# Design review of a nanobody against a Bacillota iron chaperone

The target was an iron chaperone from Bacillota.

Target sequence: MSWQMPTFALHGNLVHFAAHKNHIGFYPGPSGIDAFKHELSEYKGAKGSVQFPLDKLLPYDLISRVVKFRVTENTKLAANRLKKKN

Starting nanobody sequence: QVQLVESGGGVVQAGGSLRLSCAASGSTDGIIIMAWYRQAPGNVRRLVAAIIVGLGVTNYEDSVRGRFTISRDNAENTVSLQMNSLKPEDTAIYYCNVLTANLPPGGSADSWGQGTQVTVSS

Every structure here, and every gain, loss or lack of change, was computed rather than measured.

1. The first design combined I33A in the nanobody's CDR1 with A109L in CDR3, and predicted binding was essentially unchanged. Ala33 still met the target's Tyr60, which also gained packing from binder Ala35 and Tyr37 and a hydrogen bond from binder Asn97. Leu109 kept the contact with target Lys68 and reached Val71. The added contacts brought no net benefit, so the starting nanobody remained the running best.

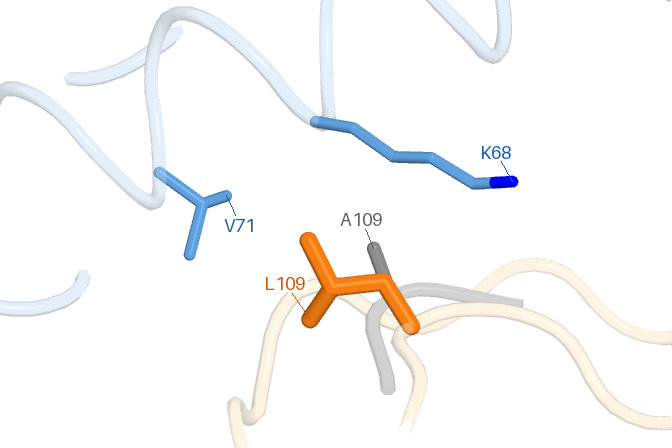
A109L is shown beside target Lys68 and Val71, with the old side chain gray, the new one orange and target residues blue. These views use one predicted model apiece and draw its polar contacts as dashes; some don't hold up in repeat predictions, and the text doesn't count them.

2. With A109L and D110F, both in CDR3, predicted affinity was lower. Binder Asp110 had formed a salt bridge with target Lys68, whereas the uncharged phenylalanine lay against Tyr60 and Ser64. Leu109 touched target Val67 and Lys68, while binder Leu99 lost Val67. The new nonpolar contacts probably did not repay the missing charge pair.

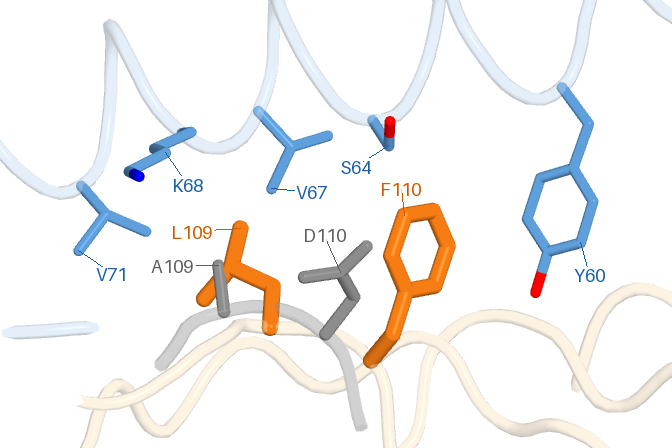
A109L and D110F are shown with target Tyr60, Ser64, Val67, Lys68 and Val71.

3. Pairing G106D with D110F greatly reduced predicted binding. Binder Gly106 had made no stable contact, and the salt bridge from Asp110 to target Lys68 was again removed. The variant could not be placed reliably on the target. Glycine may have allowed a CDR3 conformation that aspartate disfavored, but the contacts could not establish this.

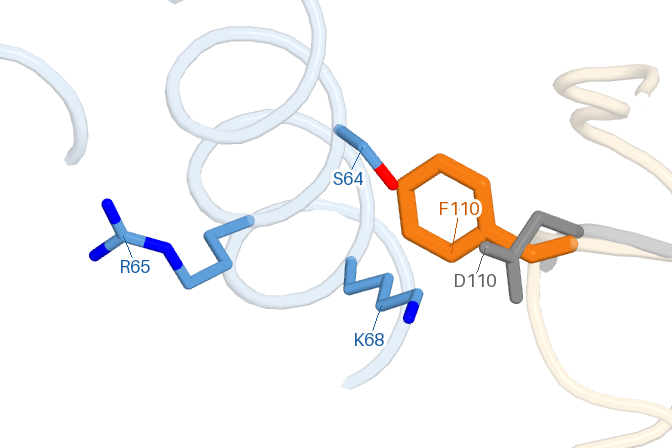
D110F is overlaid on the earlier pose, near target Ser64, Arg65 and Lys68.

4. L55V in CDR2 came with A101V in CDR3, and the modelled interface improved. Ala101 had only grazed target Leu10 and Leu14, but the larger valine settled against His11 and Val71. Leu55 had rested on target Pro6, Phe17, Ala18 and Ala19, whereas Val55 merely brushed that area. Binder Ile33 also gained target Phe17. Better nonpolar filling at 101 was a plausible cause, although neither replacement was tested alone. Both were carried forward in the new running best.

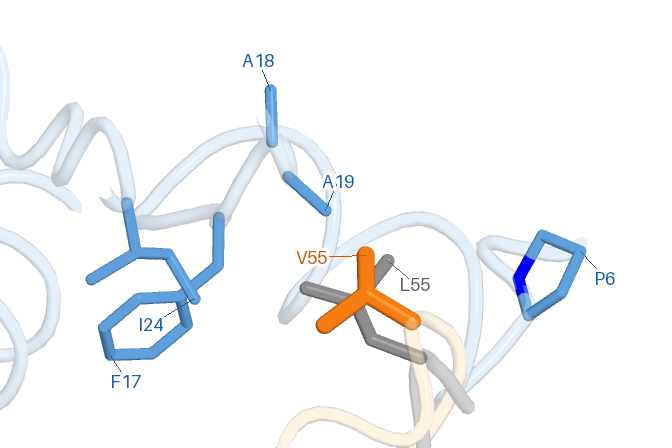
L55V is shown with target Pro6, Phe17, Ala18, Ala19 and Ile24.

5. After I32F and D110T, predicted affinity was far lower. In the running best, binder Ile32 now lay against target Val67, and Asp110 formed a hydrogen bond with target Ser64. No trustworthy pose emerged for the variant. The ring may have been too bulky at 32, or threonine a poor substitute for the hydrogen-bonding carboxylate.

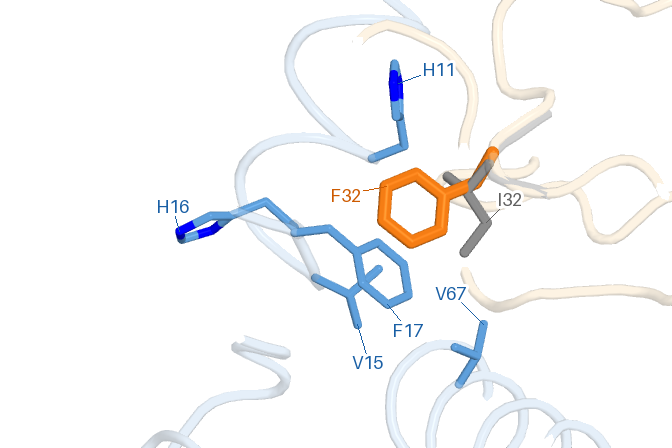
I32F is overlaid on the earlier pose, among target His11, Val15, Phe17 and Val67.

6. The CDR3 replacements L99H and D110N made the modelled interface deteriorate sharply. Both original residues had engaged Ser64 on a target helix, leucine by packing and aspartate by a hydrogen bond. The variant's placement was uncertain. A polar ring at 99 and a neutral amide at 110 may have upset this pairing of nonpolar and charged side chains.

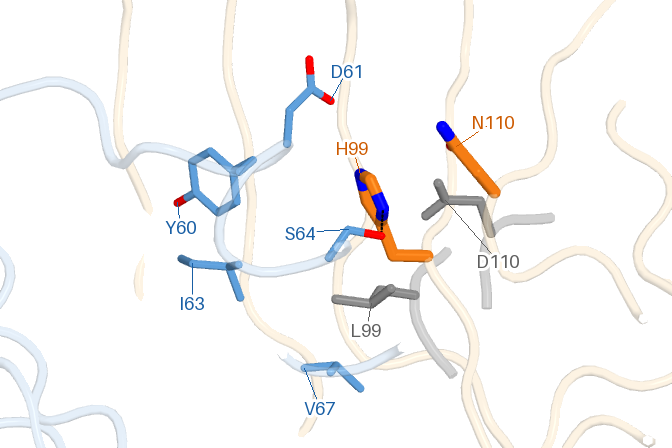
L99H and D110N are shown with target Tyr60, Asp61, Ile63, Ser64 and Val67.

7. With G30P in CDR1 and I52Q in CDR2, predicted binding was much reduced. Binder Gly30 had no lasting contact, but Ile52 had covered Phe17 and Ile24 on the target's strands. No reliable pose was found. A polar amide probably suited that hydrophobic patch poorly, and proline may also have constrained CDR1.

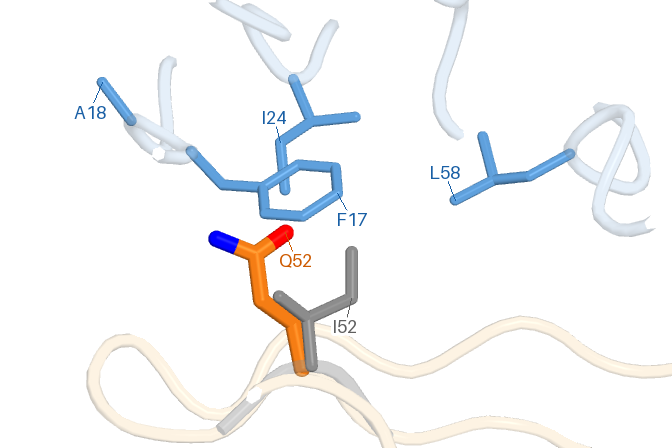
I52Q is overlaid on the earlier pose, beside target Phe17, Ala18, Ile24 and Leu58.

8. The design carrying I52V and N59W, both in CDR2, had much lower predicted affinity. Asn59 had hydrogen-bonded to the backbone of target Lys56 and Leu58 while lying against Leu57, Leu58 and Tyr60. Tryptophan was unlikely to reproduce that geometry, and valine offered less reach toward target Phe17 and Ile24. Without a dependable pose, both explanations remained inferences.

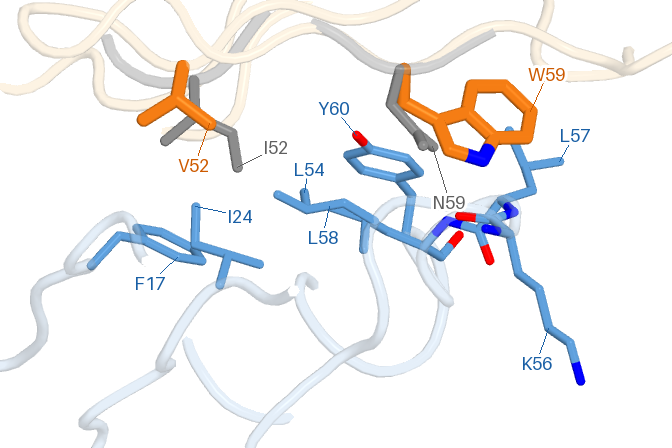
N59W and I52V are overlaid on the earlier pose, with target Phe17, Ile24, Lys56, Leu58 and Tyr60.

9. When I33T was combined with I52P, the modelled interface deteriorated severely. The binder's isoleucines had shared target Phe17, with Ile33 also meeting Tyr60 and Ile52 meeting Ile24. The variant could not be positioned with confidence. Threonine's hydroxyl and proline's backbone restriction may each have disturbed this hydrophobic cluster.

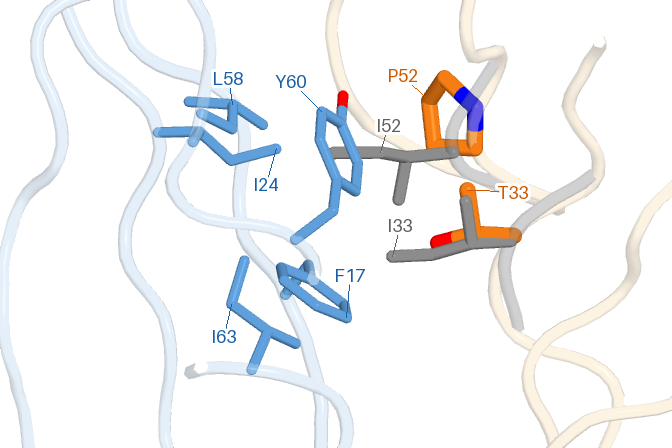
I33T and I52P are overlaid on the earlier pose, near target Phe17, Ile24 and Tyr60.

10. L99F and L103A together reduced predicted binding by a large margin. Phe99 extended beyond target Ser64 to Val67 and Lys68, but Ala103 gave up leucine's contact with target Val71. Binder Val55 gained target Pro6, while Ile33 lost target Phe17 and Ile52 lost target Ile24. The ring's wider coverage of the helix apparently could not offset the packing lost elsewhere.

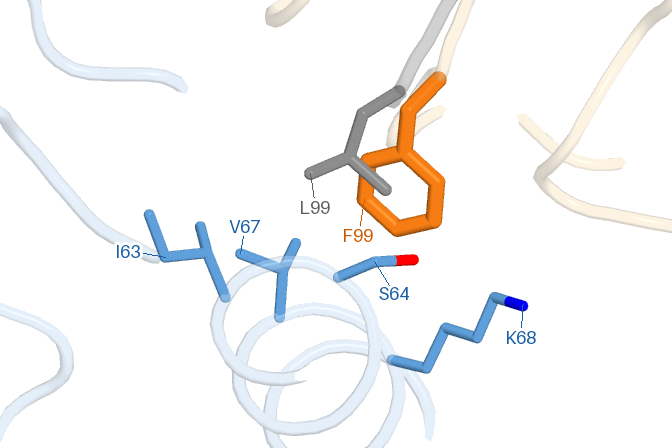
L99F is shown against target Ile63, Ser64, Val67 and Lys68.

11. Introducing glycines through D29G and D110G left predicted affinity far lower. Asp29 had only skimmed target His11, while Asp110 had supplied the hydrogen bond to Ser64. Neither glycine held a contact. Binder Ile32, Ile33 and Val101 lost target Val67, Phe17 and His11, respectively, although Val55 picked up target Pro6. Greater loop flexibility may have spread the damage beyond the replaced residues.

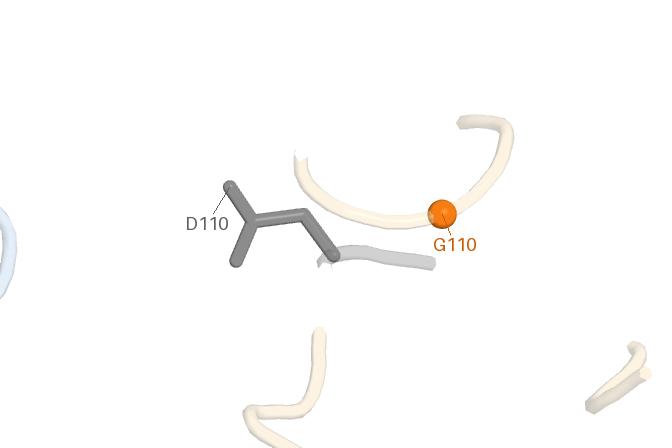
D110G is shown with the old binder laid onto the new pose and no target residue near enough to draw.

12. With G30H and L99H, the modelled interface deteriorated markedly. Binder Gly30 had not steadily engaged the target, whereas Leu99 had rested on its Ser64. As in the earlier design containing L99H, no credible pose emerged. That suggested histidine was a poor fit at 99, although another replacement accompanied it each time.

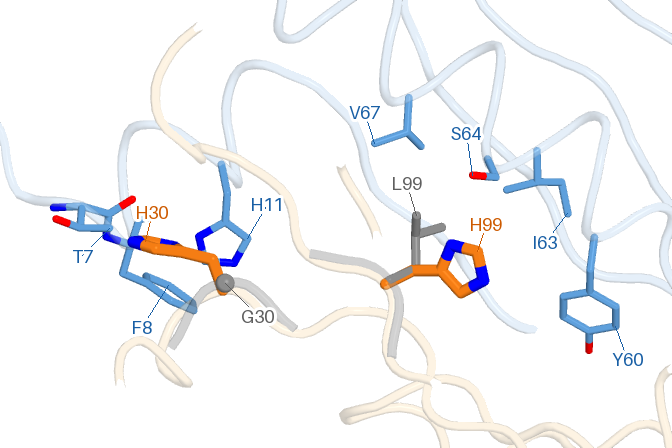
L99H and G30H are overlaid on the earlier pose, with target Phe8, His11, Ser64 and Val67.

13. N59F with N102Q gave lower predicted affinity. Phe59 lay against target Leu58, Tyr60 and Ile63, but lacked asparagine's hydrogen bonds to the backbone of Lys56 and Leu58. Target Leu57 lost its contacts with binder positions 47 and 59, and Gln102 did not keep asparagine's faint touch on target His11. The target loop appeared to prefer a hydrogen-bonding partner to a nonpolar ring.

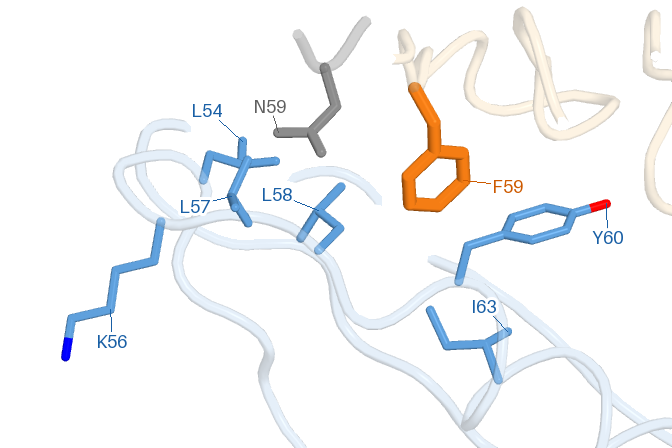
N59F is shown with target Lys56, Leu57, Leu58, Tyr60 and Ile63.

14. Under G30D and V57M, predicted binding was reduced. Met57 retained valine's contact with target Ile24 and added Ala19 and Leu54, while Asp30, like glycine, found no steady partner. Binder Ile33 lost target Phe17. That loss, or the removal of glycine from CDR1, may have outweighed methionine's longer reach.

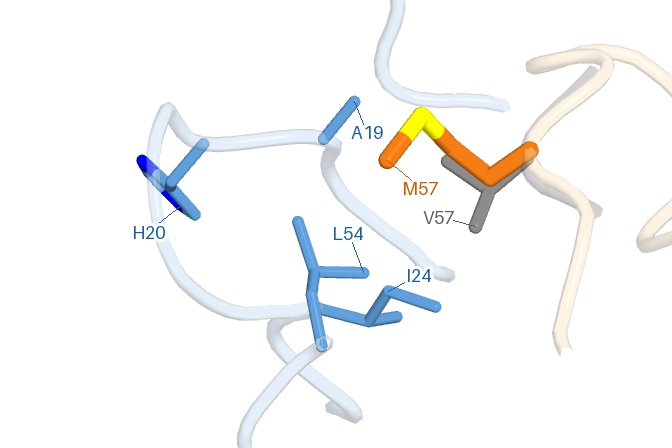
V57M is shown beside target Ala19, His20, Ile24 and Leu54.

15. Combining I32V with L99F caused a large deterioration in the modelled interface. The pose shifted, and binder position 32 moved from target Val67 to Phe8 and Phe17. Phe99 again spanned target Ser64, Val67 and Lys68. Binder Ile33, Ile52 and Leu103 lost target Phe17, Ile24 and Val71, respectively. Both designs with L99F lost the same strand contacts, hinting that bulk against the helix displaced the binder.

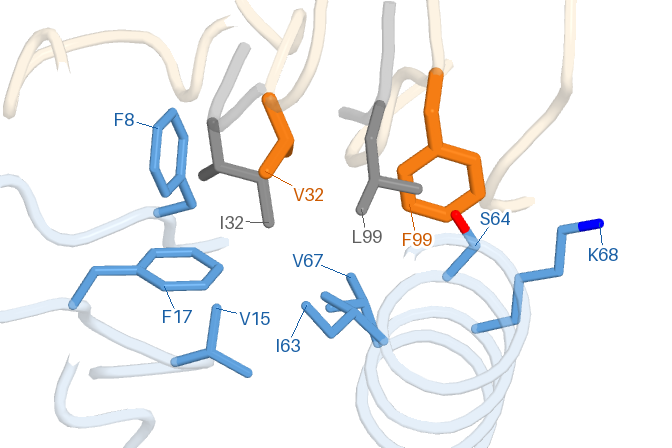
L99F and I32V are shown with target Phe8, Phe17, Ser64, Val67 and Lys68.

16. With I52F in CDR2 and P104N in CDR3, predicted affinity was higher. Phe52 kept isoleucine's contacts with target Phe17 and Ile24 and extended to Leu58 and Tyr60. Binder Asn59 gained a hydrogen bond to that tyrosine. Position 104 had no stable contact before or after. The ring probably filled the hydrophobic patch more fully than isoleucine, valine, proline or glutamine could, though an effect of P104N on loop shape was not excluded. This design became the running best.

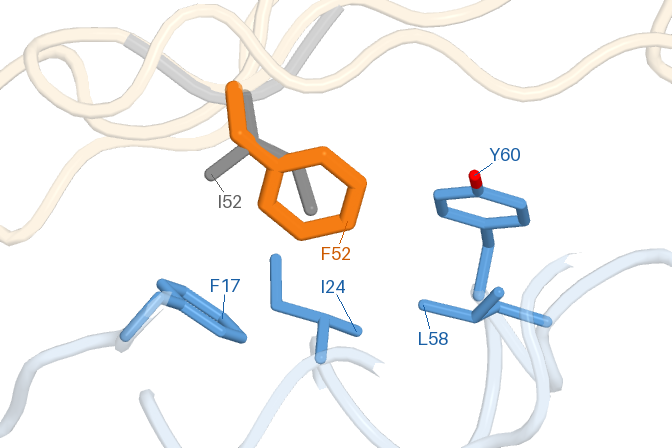
I52F is shown among target Phe17, Ile24, Leu58 and Tyr60.

17. V55F and D110S strongly reduced predicted binding. Phe55 made fuller contact than valine with target Phe17, Ala19 and Ile24, but Ser110 lost the hydrogen bond to target Ser64. Binder Ile32, Ile33 and Val57 parted from target Val67, Phe17 and Ala19, respectively. The ring may have crowded out its neighbors, and serine may have been too short to replace aspartate.

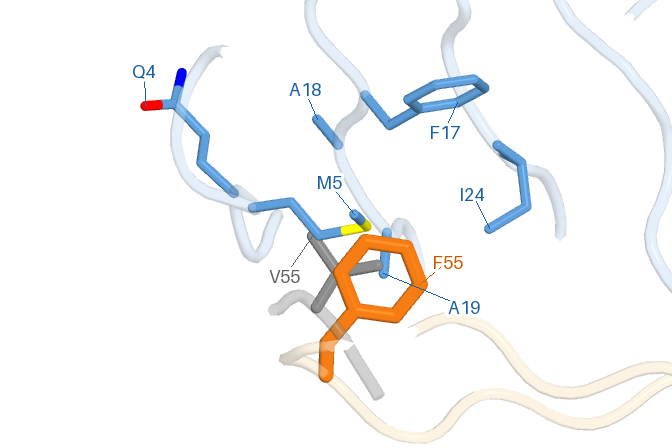
V55F is shown with target Phe17, Ala18, Ala19 and Ile24.

18. The CDR1 pair G30S and I33M produced much lower predicted affinity. Met33 kept target Tyr60 but exchanged Phe17 for Ile63, and Ser30 lost glycine's light contact with target His11. Binder Ile32 gained target Phe8 and Val55 gained target Pro6, yet the hydrogen bond from Asn59 to target Tyr60 disappeared. Branched isoleucine may have bridged the target's aromatic rings better than flexible methionine.

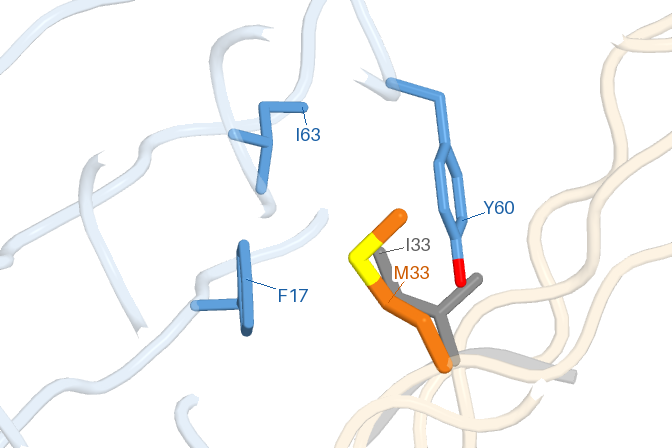
I33M is shown beside target Phe17, Tyr60 and Ile63.

19. With D29Y and G30N, the modelled interface deteriorated substantially. Both original residues had lightly touched target His11, and afterward only Asn30 did. Farther away, binder Asn59 and Asp110 lost their hydrogen bonds to target Tyr60 and Ser64, and Val101 left target Val71. The small local change explained little, so an altered CDR1 shape may have unsettled the wider interface.

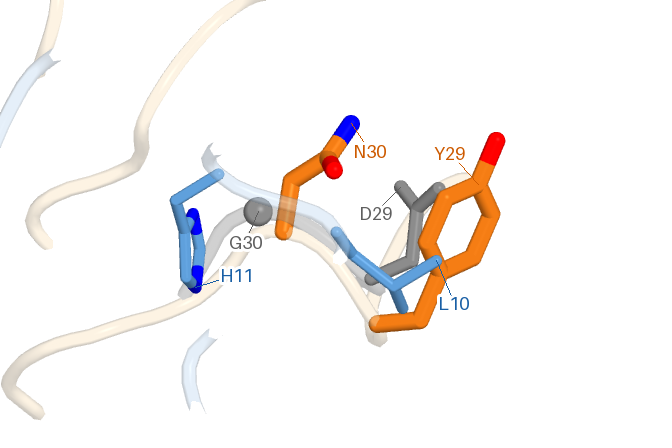
D29Y and G30N are shown near target Leu10 and His11.

The best overall was design 16, which carried I52F, L55V, A101V and P104N. Its predicted binding was greatly improved over the starting nanobody, and its interface was modelled with confidence.

Final sequence: QVQLVESGGGVVQAGGSLRLSCAASGSTDGIIIMAWYRQAPGNVRRLVAAIFVGVGVTNYEDSVRGRFTISRDNAENTVSLQMNSLKPEDTAIYYCNVLTVNLNPGGSADSWGQGTQVTVSS

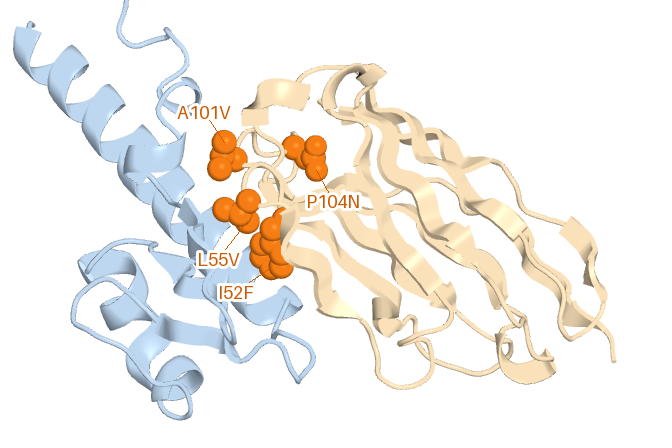
The whole final complex is shown with the target pale blue, the binder pale orange and the side chains of I52F, L55V, A101V and P104N as orange spheres.

The predictions favored a binder that covered the target's hydrophobic patch of Phe17, Ile24, Leu58 and Tyr60 with an aromatic ring at 52 and isoleucine at 33, flanked by the binder's nonpolar Leu47, Ala50 and Val57. Along the target's helices they favored aliphatic binder side chains: Ile32 on Val67, Leu99 on Ser64, Val101 on His11 and Val71, and Leu103 on Val71. The preferred polar anchors were binder Asn59, bonding to the target's loop backbone and Tyr60, and Asp110, bonding to its Ser64.

The predictions disfavored designs that replaced binder Asp110 or Gly30, put aromatic rings at 32, 55, 59 or 99, made 52 smaller or polar, or shortened Leu103. Because replacements came in pairs, these individual preferences remained inferences. Added contact generally did not pay when existing hydrogen bonds or the packing of binder Ile33 against target Phe17 were lost along with it.